Student: The target is a syntaxin N-terminal domain-containing protein from commelinids: MKEYNEASKLADDISSMIVDRGSLPQSGPEIMRHTSAIRRKITILGTRLDSLEALLSKIPPKSITDKELHKRQDTLSNLKSKAKQMAASFNMSNFANRAYL

The starting design is a 73-residue minibinder: MEEEEEEEEEEEEREEIIEILEFIFMMLDEFTEVAEEAQRQPENTGDGIRALIRMARIAENLDEFIELLERRL

Co-folded model of the target and the binder:
């Protein structure tokens, strides 16, 4: 329950960025800056997913069953693949296309 | 006595790790659904912007929980 409250705080921050854009009718450069900041936050998630993948491998075997671990790893792998697909469609930067994997 | 107390603490840590993982993957599932919706929307529409906001919202919150997981491990 309290984790959903933390999600709400994040939403407020992002909503404030969008409200500024709606309140500034003809400020093209400022609108582009806010949109770029939003996209940058989303791109940073890609790096965090790589960190999460590494953390899954560090979970002590007594803390998670092999079945649960493989389920989580498969889910994460599918999400990373989906993000690459969406980046190609969405014309996102080359972060998802780099061979740092 | 000390062994029993240590085992209880380890079980509590295991339960916390599993709970953190459950929230992380619930948020990842939500991110995926919103991202699929965003892919269908032109980015300069109201619906496209709302999808970007939700994606950014989830991404930042995920970052906080991934750090929490890291500290527990």
């Amino acid at each position: 329950m309290k984790e959903y409250n933390e999600a709400s705080k994040l939403a407020d921050d992002i909503s404030s960025m969008i409200v500024d854009r709606g309140s500034l009718p003809q400020s093209g450069p400022e609108i582009m800056r806010h949109t770029s900041a939003i996209r940058r936050k989303i791109t940073i998630l890609g790096t965090r997913l790589d960190s999460l993948e590494a953390l899954l491998s560090k979970i002590p075997p007594k803390s998670i069953t092999d079945k649960e671990l493989h389920k989580r790893q498969d889910t994460l792998s599918n999400l990373k693949s989906k993000a690459k697909q969406m980046a190609a469609s969405f014309n996102m930067s080359n972060f998802a296309n780099r061979a740092y994997l | 006595m000390e062994e029993e107390e240590e085992e209880e603490e380890e079980e509590e840590e295991r339960e916390e790790i599993i709970e953190i993982l459950e929230f992380i993957f619930m948020m990842l599932d939500e991110f995926t659904e919103v991202a699929e919706e965003a892919q269908r929307q032109p980015e300069n529409t109201g619906d496209g912007i709302r999808a970007l906001i939700r994606m950014a919202r989830i991404a930042e919150n995920l970052d906080e929980f991934i750090e929490l997981l890291e500290r527990r491990l």

Where do they meet?

Tutor: The binder's two helices lie against the target's helices. They cover a hydrophobic strip that includes target L45, L49, L52, L55, L79 and M86, bordered by charged K41, R48 and K62. All structures and binding outcomes here are computed, and none has been measured.

Student: The first round is R14H. Binder R14, on the first helix, rests against target S63. How does this change binding?

Tutor: It is predicted to leave binding as is. H14 hydrogen-bonds to S63 and touches target K62, without evident benefit. The starting design remains the parent sequence, the best so far.

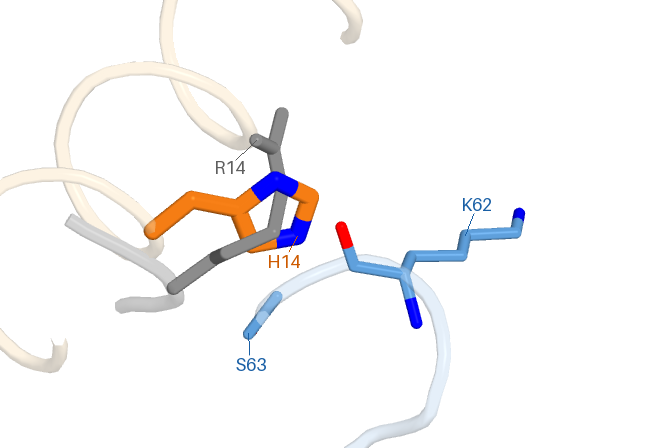
R14H beside target K62 and S63, with the old side chain gray, the new one orange and target residues blue. Dashes in these pictures mark polar contacts in a single prediction; a bond that most other predictions lack is treated as absent in the text.

Student: Binder A35, also on the first helix, contacts target M86. Does A35G weaken or strengthen binding?

Tutor: It strengthens predicted binding. G35 only grazes target M86 and F90, but the binder shifts and its Q39 reaches F90. Binder E64 also loses an unfavorable neighbor, target E6. Removing the methyl group may let the helix settle differently. A35G joins the parent sequence.

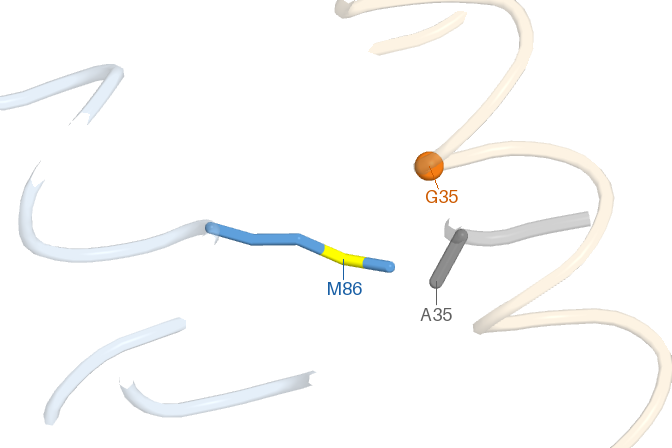
A35G with target M86.

Student: On the second helix, binder I53 now touches target I38. Which direction does binding move with I53D?

Tutor: Nowhere; the prediction stays flat. D53 and binder I49 both meet target L24, so a hydrophobic side chain seems optional at 53. The substitution is set aside.

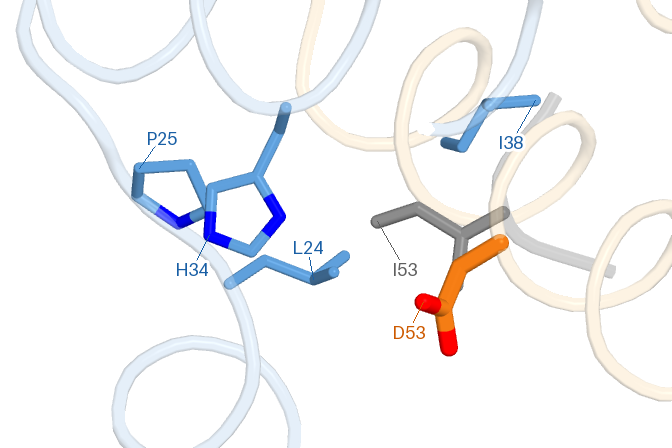
I53D with target L24, P25, H34 and I38.

Student: Next is F31Y/L69H/L73T. Binder F31 lies against target I42, L45 and M86, L69 against L55, and the terminal L73 against L55, K58 and I59. What happens to predicted affinity?

Tutor: It falls sharply, and the binder cannot be placed reliably. Two polar replacements near target L55 may spoil a hydrophobic patch, though this round cannot separate the three substitutions. The parent sequence stands.

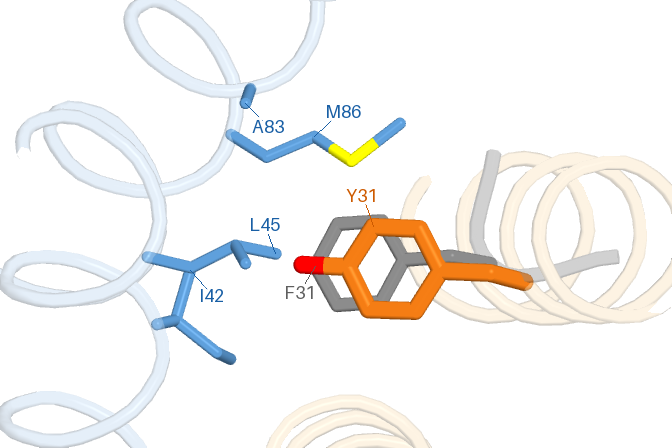
F31Y, laid onto the parent's pose, with target I42, L45, A83 and M86.

Student: Binder N44, in the connecting loop, brushes target N97, while I53 and L73 sit as before. What is the expected outcome of N44R/I53L/L73I?

Tutor: Probably unchanged binding, so none is kept. R44 finds no stable partner, and L53 skims target L24 and I38. I73 retains all of leucine's partners, as suits a similar hydrophobic side chain.

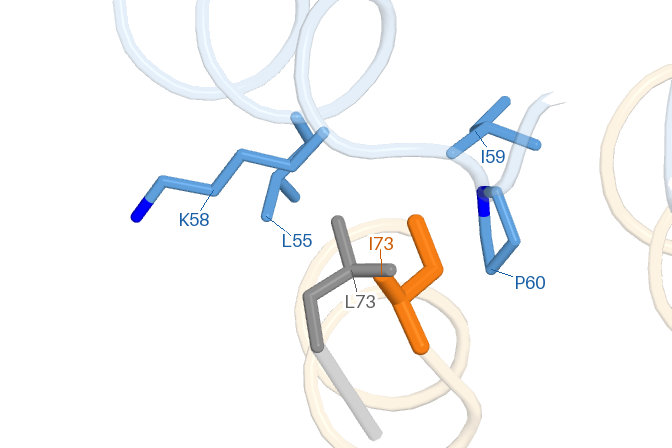
L73I with target L55, K58, I59 and P60.

Student: Binder I18, on the first helix, leans on target I64. Is I18A a gain or a loss?

Tutor: Seemingly neither; the model calls it a wash. A18 just brushes target R72, and binder R14 gains a hydrogen bond to the target's K62 backbone. The I64 contact looks dispensable, but the parent sequence keeps I18.

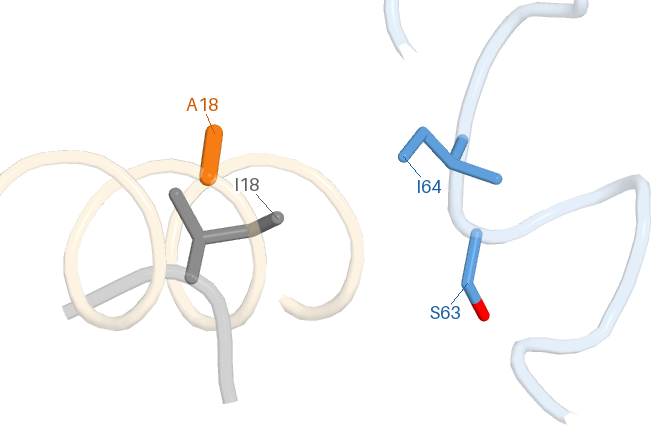
I18A with target S63 and I64.

Student: On the second helix, binder L52 touches target I38 and F90, D63 forms a salt bridge with R48, and E70 lies against L55. What does L52I/D63Q/E70M do to binding?

Tutor: It severely erodes predicted binding, leaving no trustworthy arrangement, and is dropped. Glutamine lacks the charge to pair with R48, and isoleucine's branch near the backbone may fit poorly. Either could contribute, as could E70M.

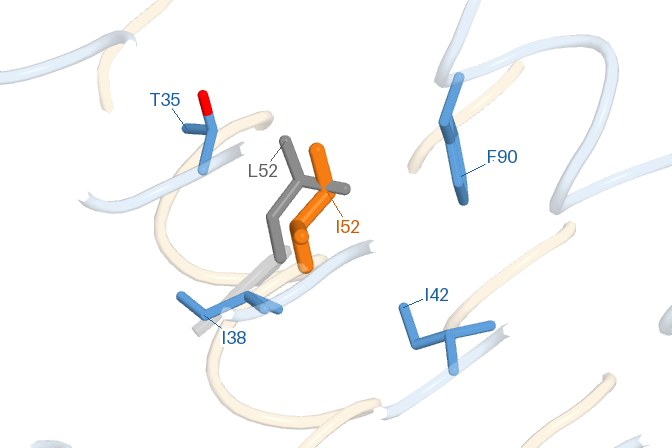
L52I with target T35, I38, I42 and F90.

Student: Binder Q39 contacts target M86 and F90, I66 contacts R48 and L52, and L73 still covers L55, K58 and I59. Does Q39A/I66L/L73G weaken or strengthen binding?

Tutor: It weakens predicted binding. L66 adds target L55, but A39 keeps only F90, and G73 hardly reaches K58 and P60. The binder shifts, and its F31 and M55 lose target I42. Trimming both ends of the interface plausibly costs more than the new contacts repay. The parent sequence stays.

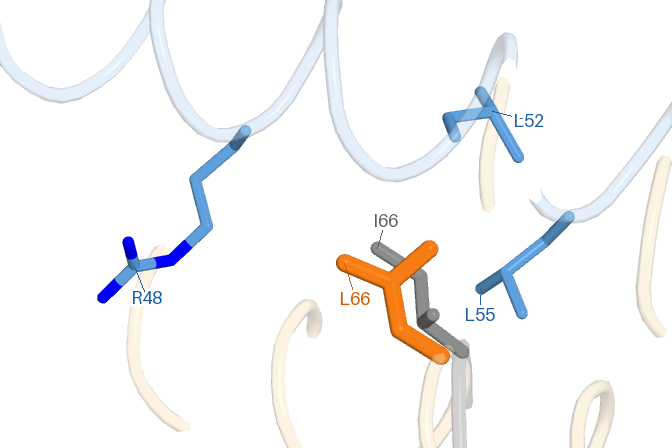
I66L with target R48, L52 and L55, the old binder laid onto the new pose.

Student: Binder L52 sits on target I38 and F90, I66 on R48 and L52, and L69 on L55. Which way does binding move with L52E/I66A/L69K?

Tutor: Steeply downward in the prediction, with no dependable placement. Putting two charges against hydrophobic surface while shrinking a third side chain probably undermines the second helix's grip. None carries forward.

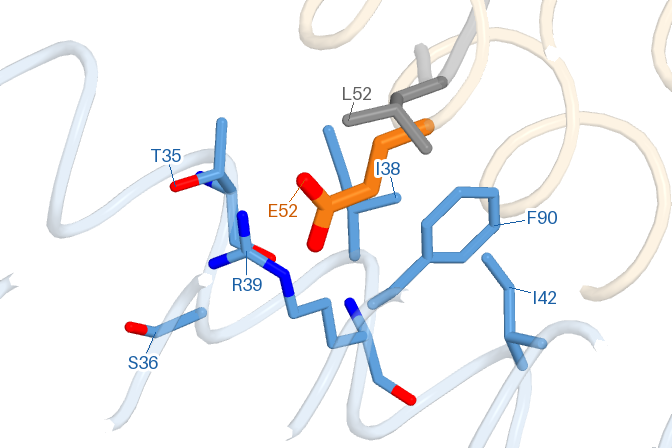
L52E, laid onto the parent's pose, with target T35, I38, I42 and F90.

Student: In E2S/R14K/M26D, only binder R14 starts with a consistent partner, target S63. How does predicted affinity respond?

Tutor: It holds steady. K14 still touches S63, while S2 and D26 stay off the target, so the interface changes little. The parent sequence is retained.

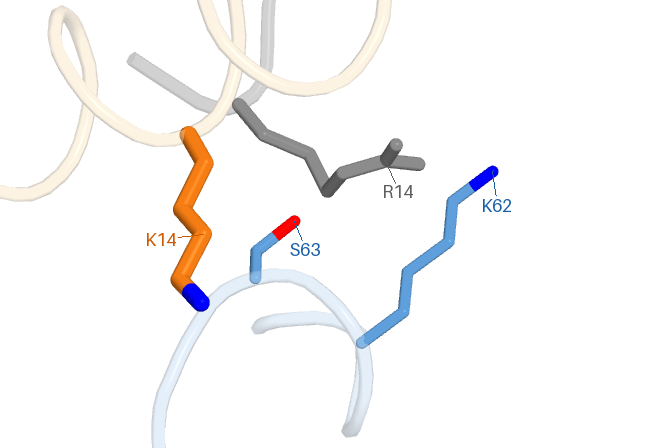
R14K with target K62 and S63.

Student: Binder E13 and G46 have no lasting target contact, and E67, on the second helix, grazes target R48. What should we expect from E13R/G46R/E67D?

Tutor: Probably improved binding. D67 forms a salt bridge with R48, joining binder D63, although binder T32 loses target M86. Neither arginine finds a regular partner. The bridge is a tempting explanation, but the arginines could act through overall charge or helix stability. All three enter the parent sequence.

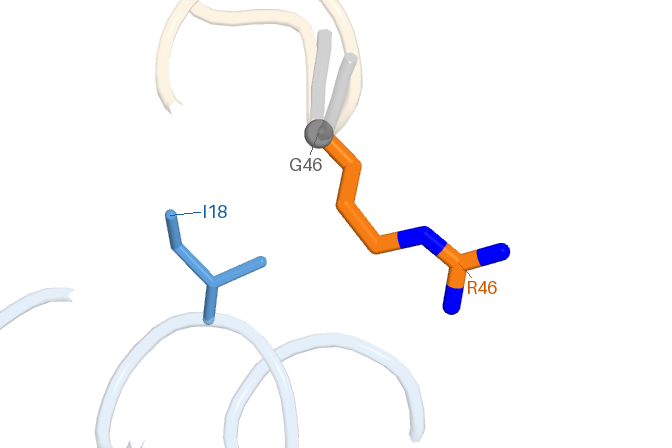
G46R with target I18, the old binder laid onto the new pose.

Student: Along the first helix, binder I24 touches target L52, L28 touches L49 and L79, and T32 touches L79 and K82. Is I24L/L28V/T32Q a gain or a loss?

Tutor: Seemingly a loss, by the prediction. L24 scarcely meets target L52, and V28 and Q32 keep only L79. The binder moves, and its A38, Q39 and M55 all lose target F90. This stretch probably depends on side-chain shape as well as hydrophobicity. We discard the variant.

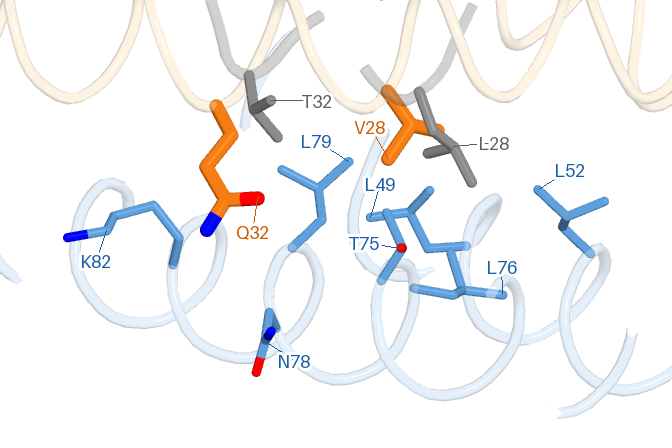
L28V/T32Q with target L49, L52, L79, K82 and their neighbors.

Student: Binder F31 now contacts target L45 and M86, L52 contacts F90, and I53 contacts I14 and I38. How does F31Y/L52M/I53D change binding?

Tutor: It boosts predicted binding and becomes the parent sequence. Y31 keeps both partners, M52 meets target T35 and I38, D53 hydrogen-bonds to H34, and binder T32 regains M86. Flexible, unbranched methionine may suit this spot better than isoleucine or glutamate. I53D alone was neutral earlier, so the gain may depend on its surroundings. Tyrosine's fit here also hints that the earlier F31Y/L69H/L73T loss came from the other two substitutions.

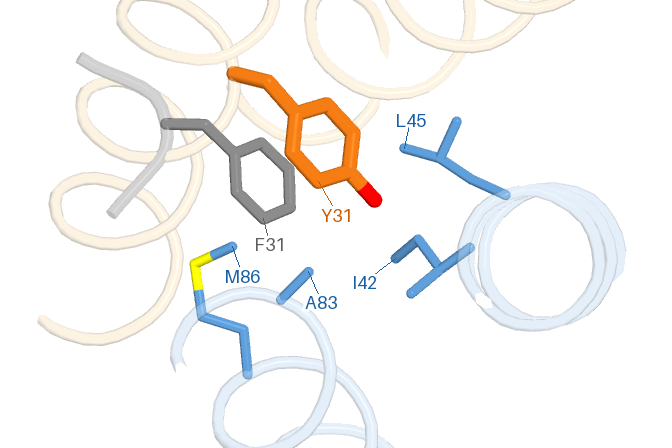
F31Y with target I42, L45, A83 and M86.

Student: Binder D47, early in the second helix, has no stable target partner. Does D47E weaken or strengthen binding?

Tutor: Neither; predicted binding is steady. E47 keeps the charge and likewise finds no partner. D47 stays.

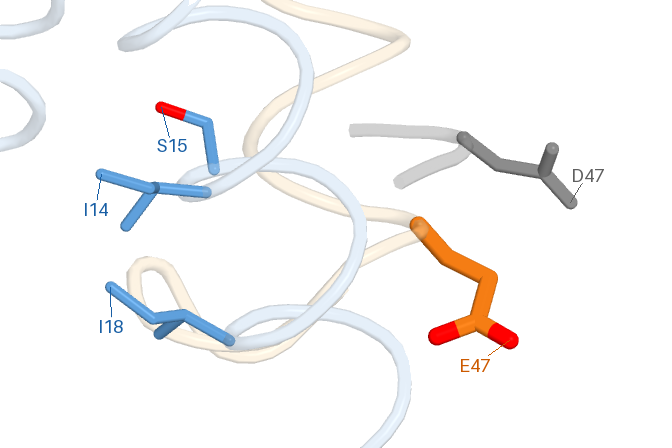
D47E with target I14, S15 and I18.

Student: Binder R14 touches target S63. In the loop, E43 forms a salt bridge with target R39 and hydrogen bonds with S93 and N97, while N44 touches I31. Where does binding go with R14H/E43K/N44G?

Tutor: It stays level in the prediction. K43 only brushes N97 and G44 loses contact. H14 again hydrogen-bonds to S63, and binder E36 pairs with target K82, which might compensate. The parent sequence is unchanged.

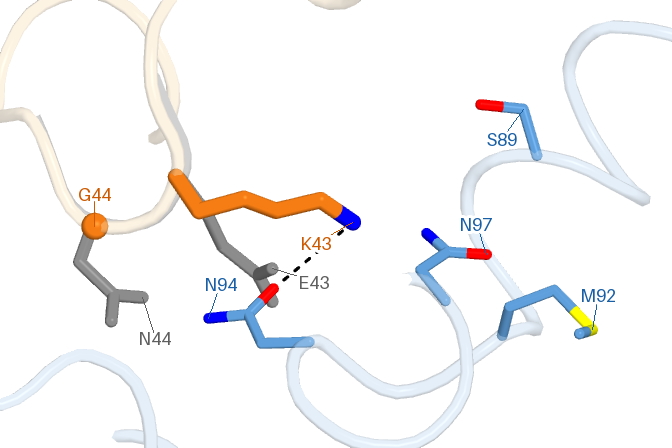
E43K/N44G with target S89, M92, N94 and N97, the old binder laid onto the new pose.

Student: Binder Y31 lies on target L45 and M86, A59 on L45, and L69 on L55. Describe the change in predicted affinity with Y31M/A59K/L69A.

Tutor: It plunges, and no credible complex emerges, so the variant is dropped. Lysine may crowd L45 and sit unfavorably near target K41, while the other two remove hydrophobic bulk. Every variant replacing L69 has fared this poorly, though always with other substitutions.

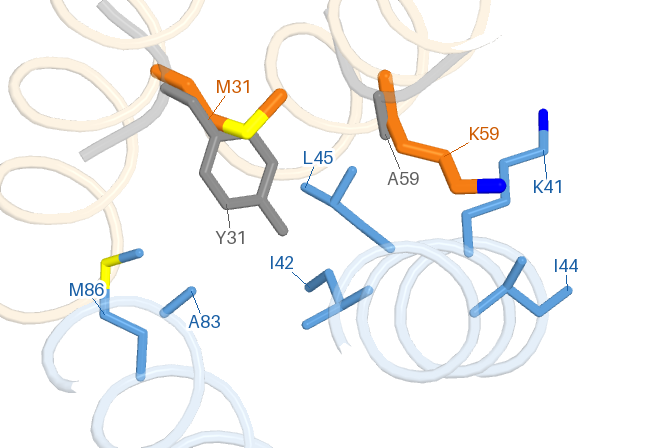
Y31M/A59K, laid onto the parent's pose, with target K41, I42, L45 and M86.

Student: Binder E43 still pairs with target R39 and hydrogen-bonds to S93 and N97. What is the expected outcome of E43K alone?

Tutor: Probably unchanged binding, and it is not adopted. K43 rests against S93 and N97 without those bonds. Perhaps they add little because water competes for them at the interface's edge.

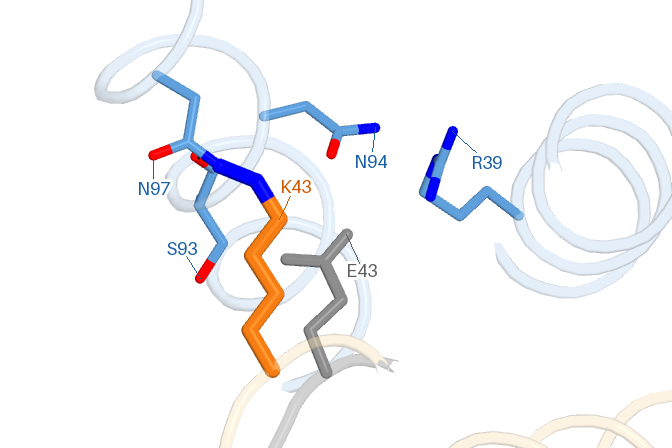
E43K with target R39, S93, N94 and N97.

Student: Which design is best overall?

Tutor: The one carrying E13R/F31Y/A35G/G46R/L52M/I53D/E67D. Its interface is confidently modelled, and it is predicted to bind far better than the starting design: MEEEEEEEEEEERREEIIEILEFIFMMLDEYTEVGEEAQRQPENTRDGIRAMDRMARIAENLDEFIDLLERRL

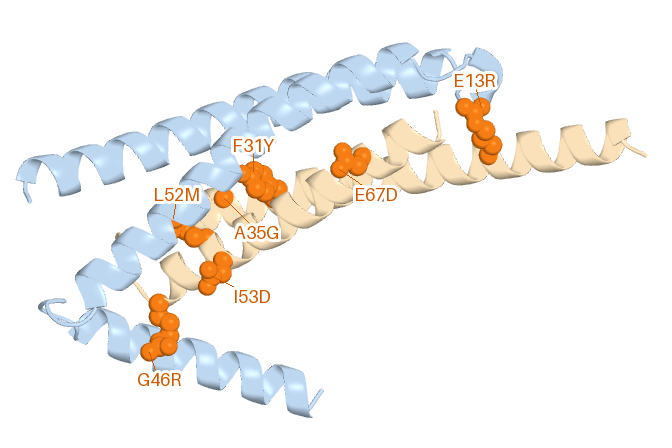
The final complex, with the target pale blue, the binder pale orange and side chains that differ from the start as orange spheres.

Student: What does this target want from a binder?

Tutor: The predictions favor a closely fitted hydrophobic face. That means binder I24 and L28 against target L52, L49 and L79, an aromatic ring at 31 over L45 and M86, and methionine at 52 near I38. Binder I66, L69 and a bulky hydrophobic residue at 73 cover the stretch from target L52 to I59. They also favor small residues at binder 35 and 59, Q39 beside target F90, and acids at 63 and 67 facing R48. Binder 14, 18, 43, 47 and 53 appear tolerant.

They disfavor adding charge to the hydrophobic face, shrinking its side chains or neutralizing D63. Most of that evidence comes from combined substitutions, so it is firmer for patches than for single positions.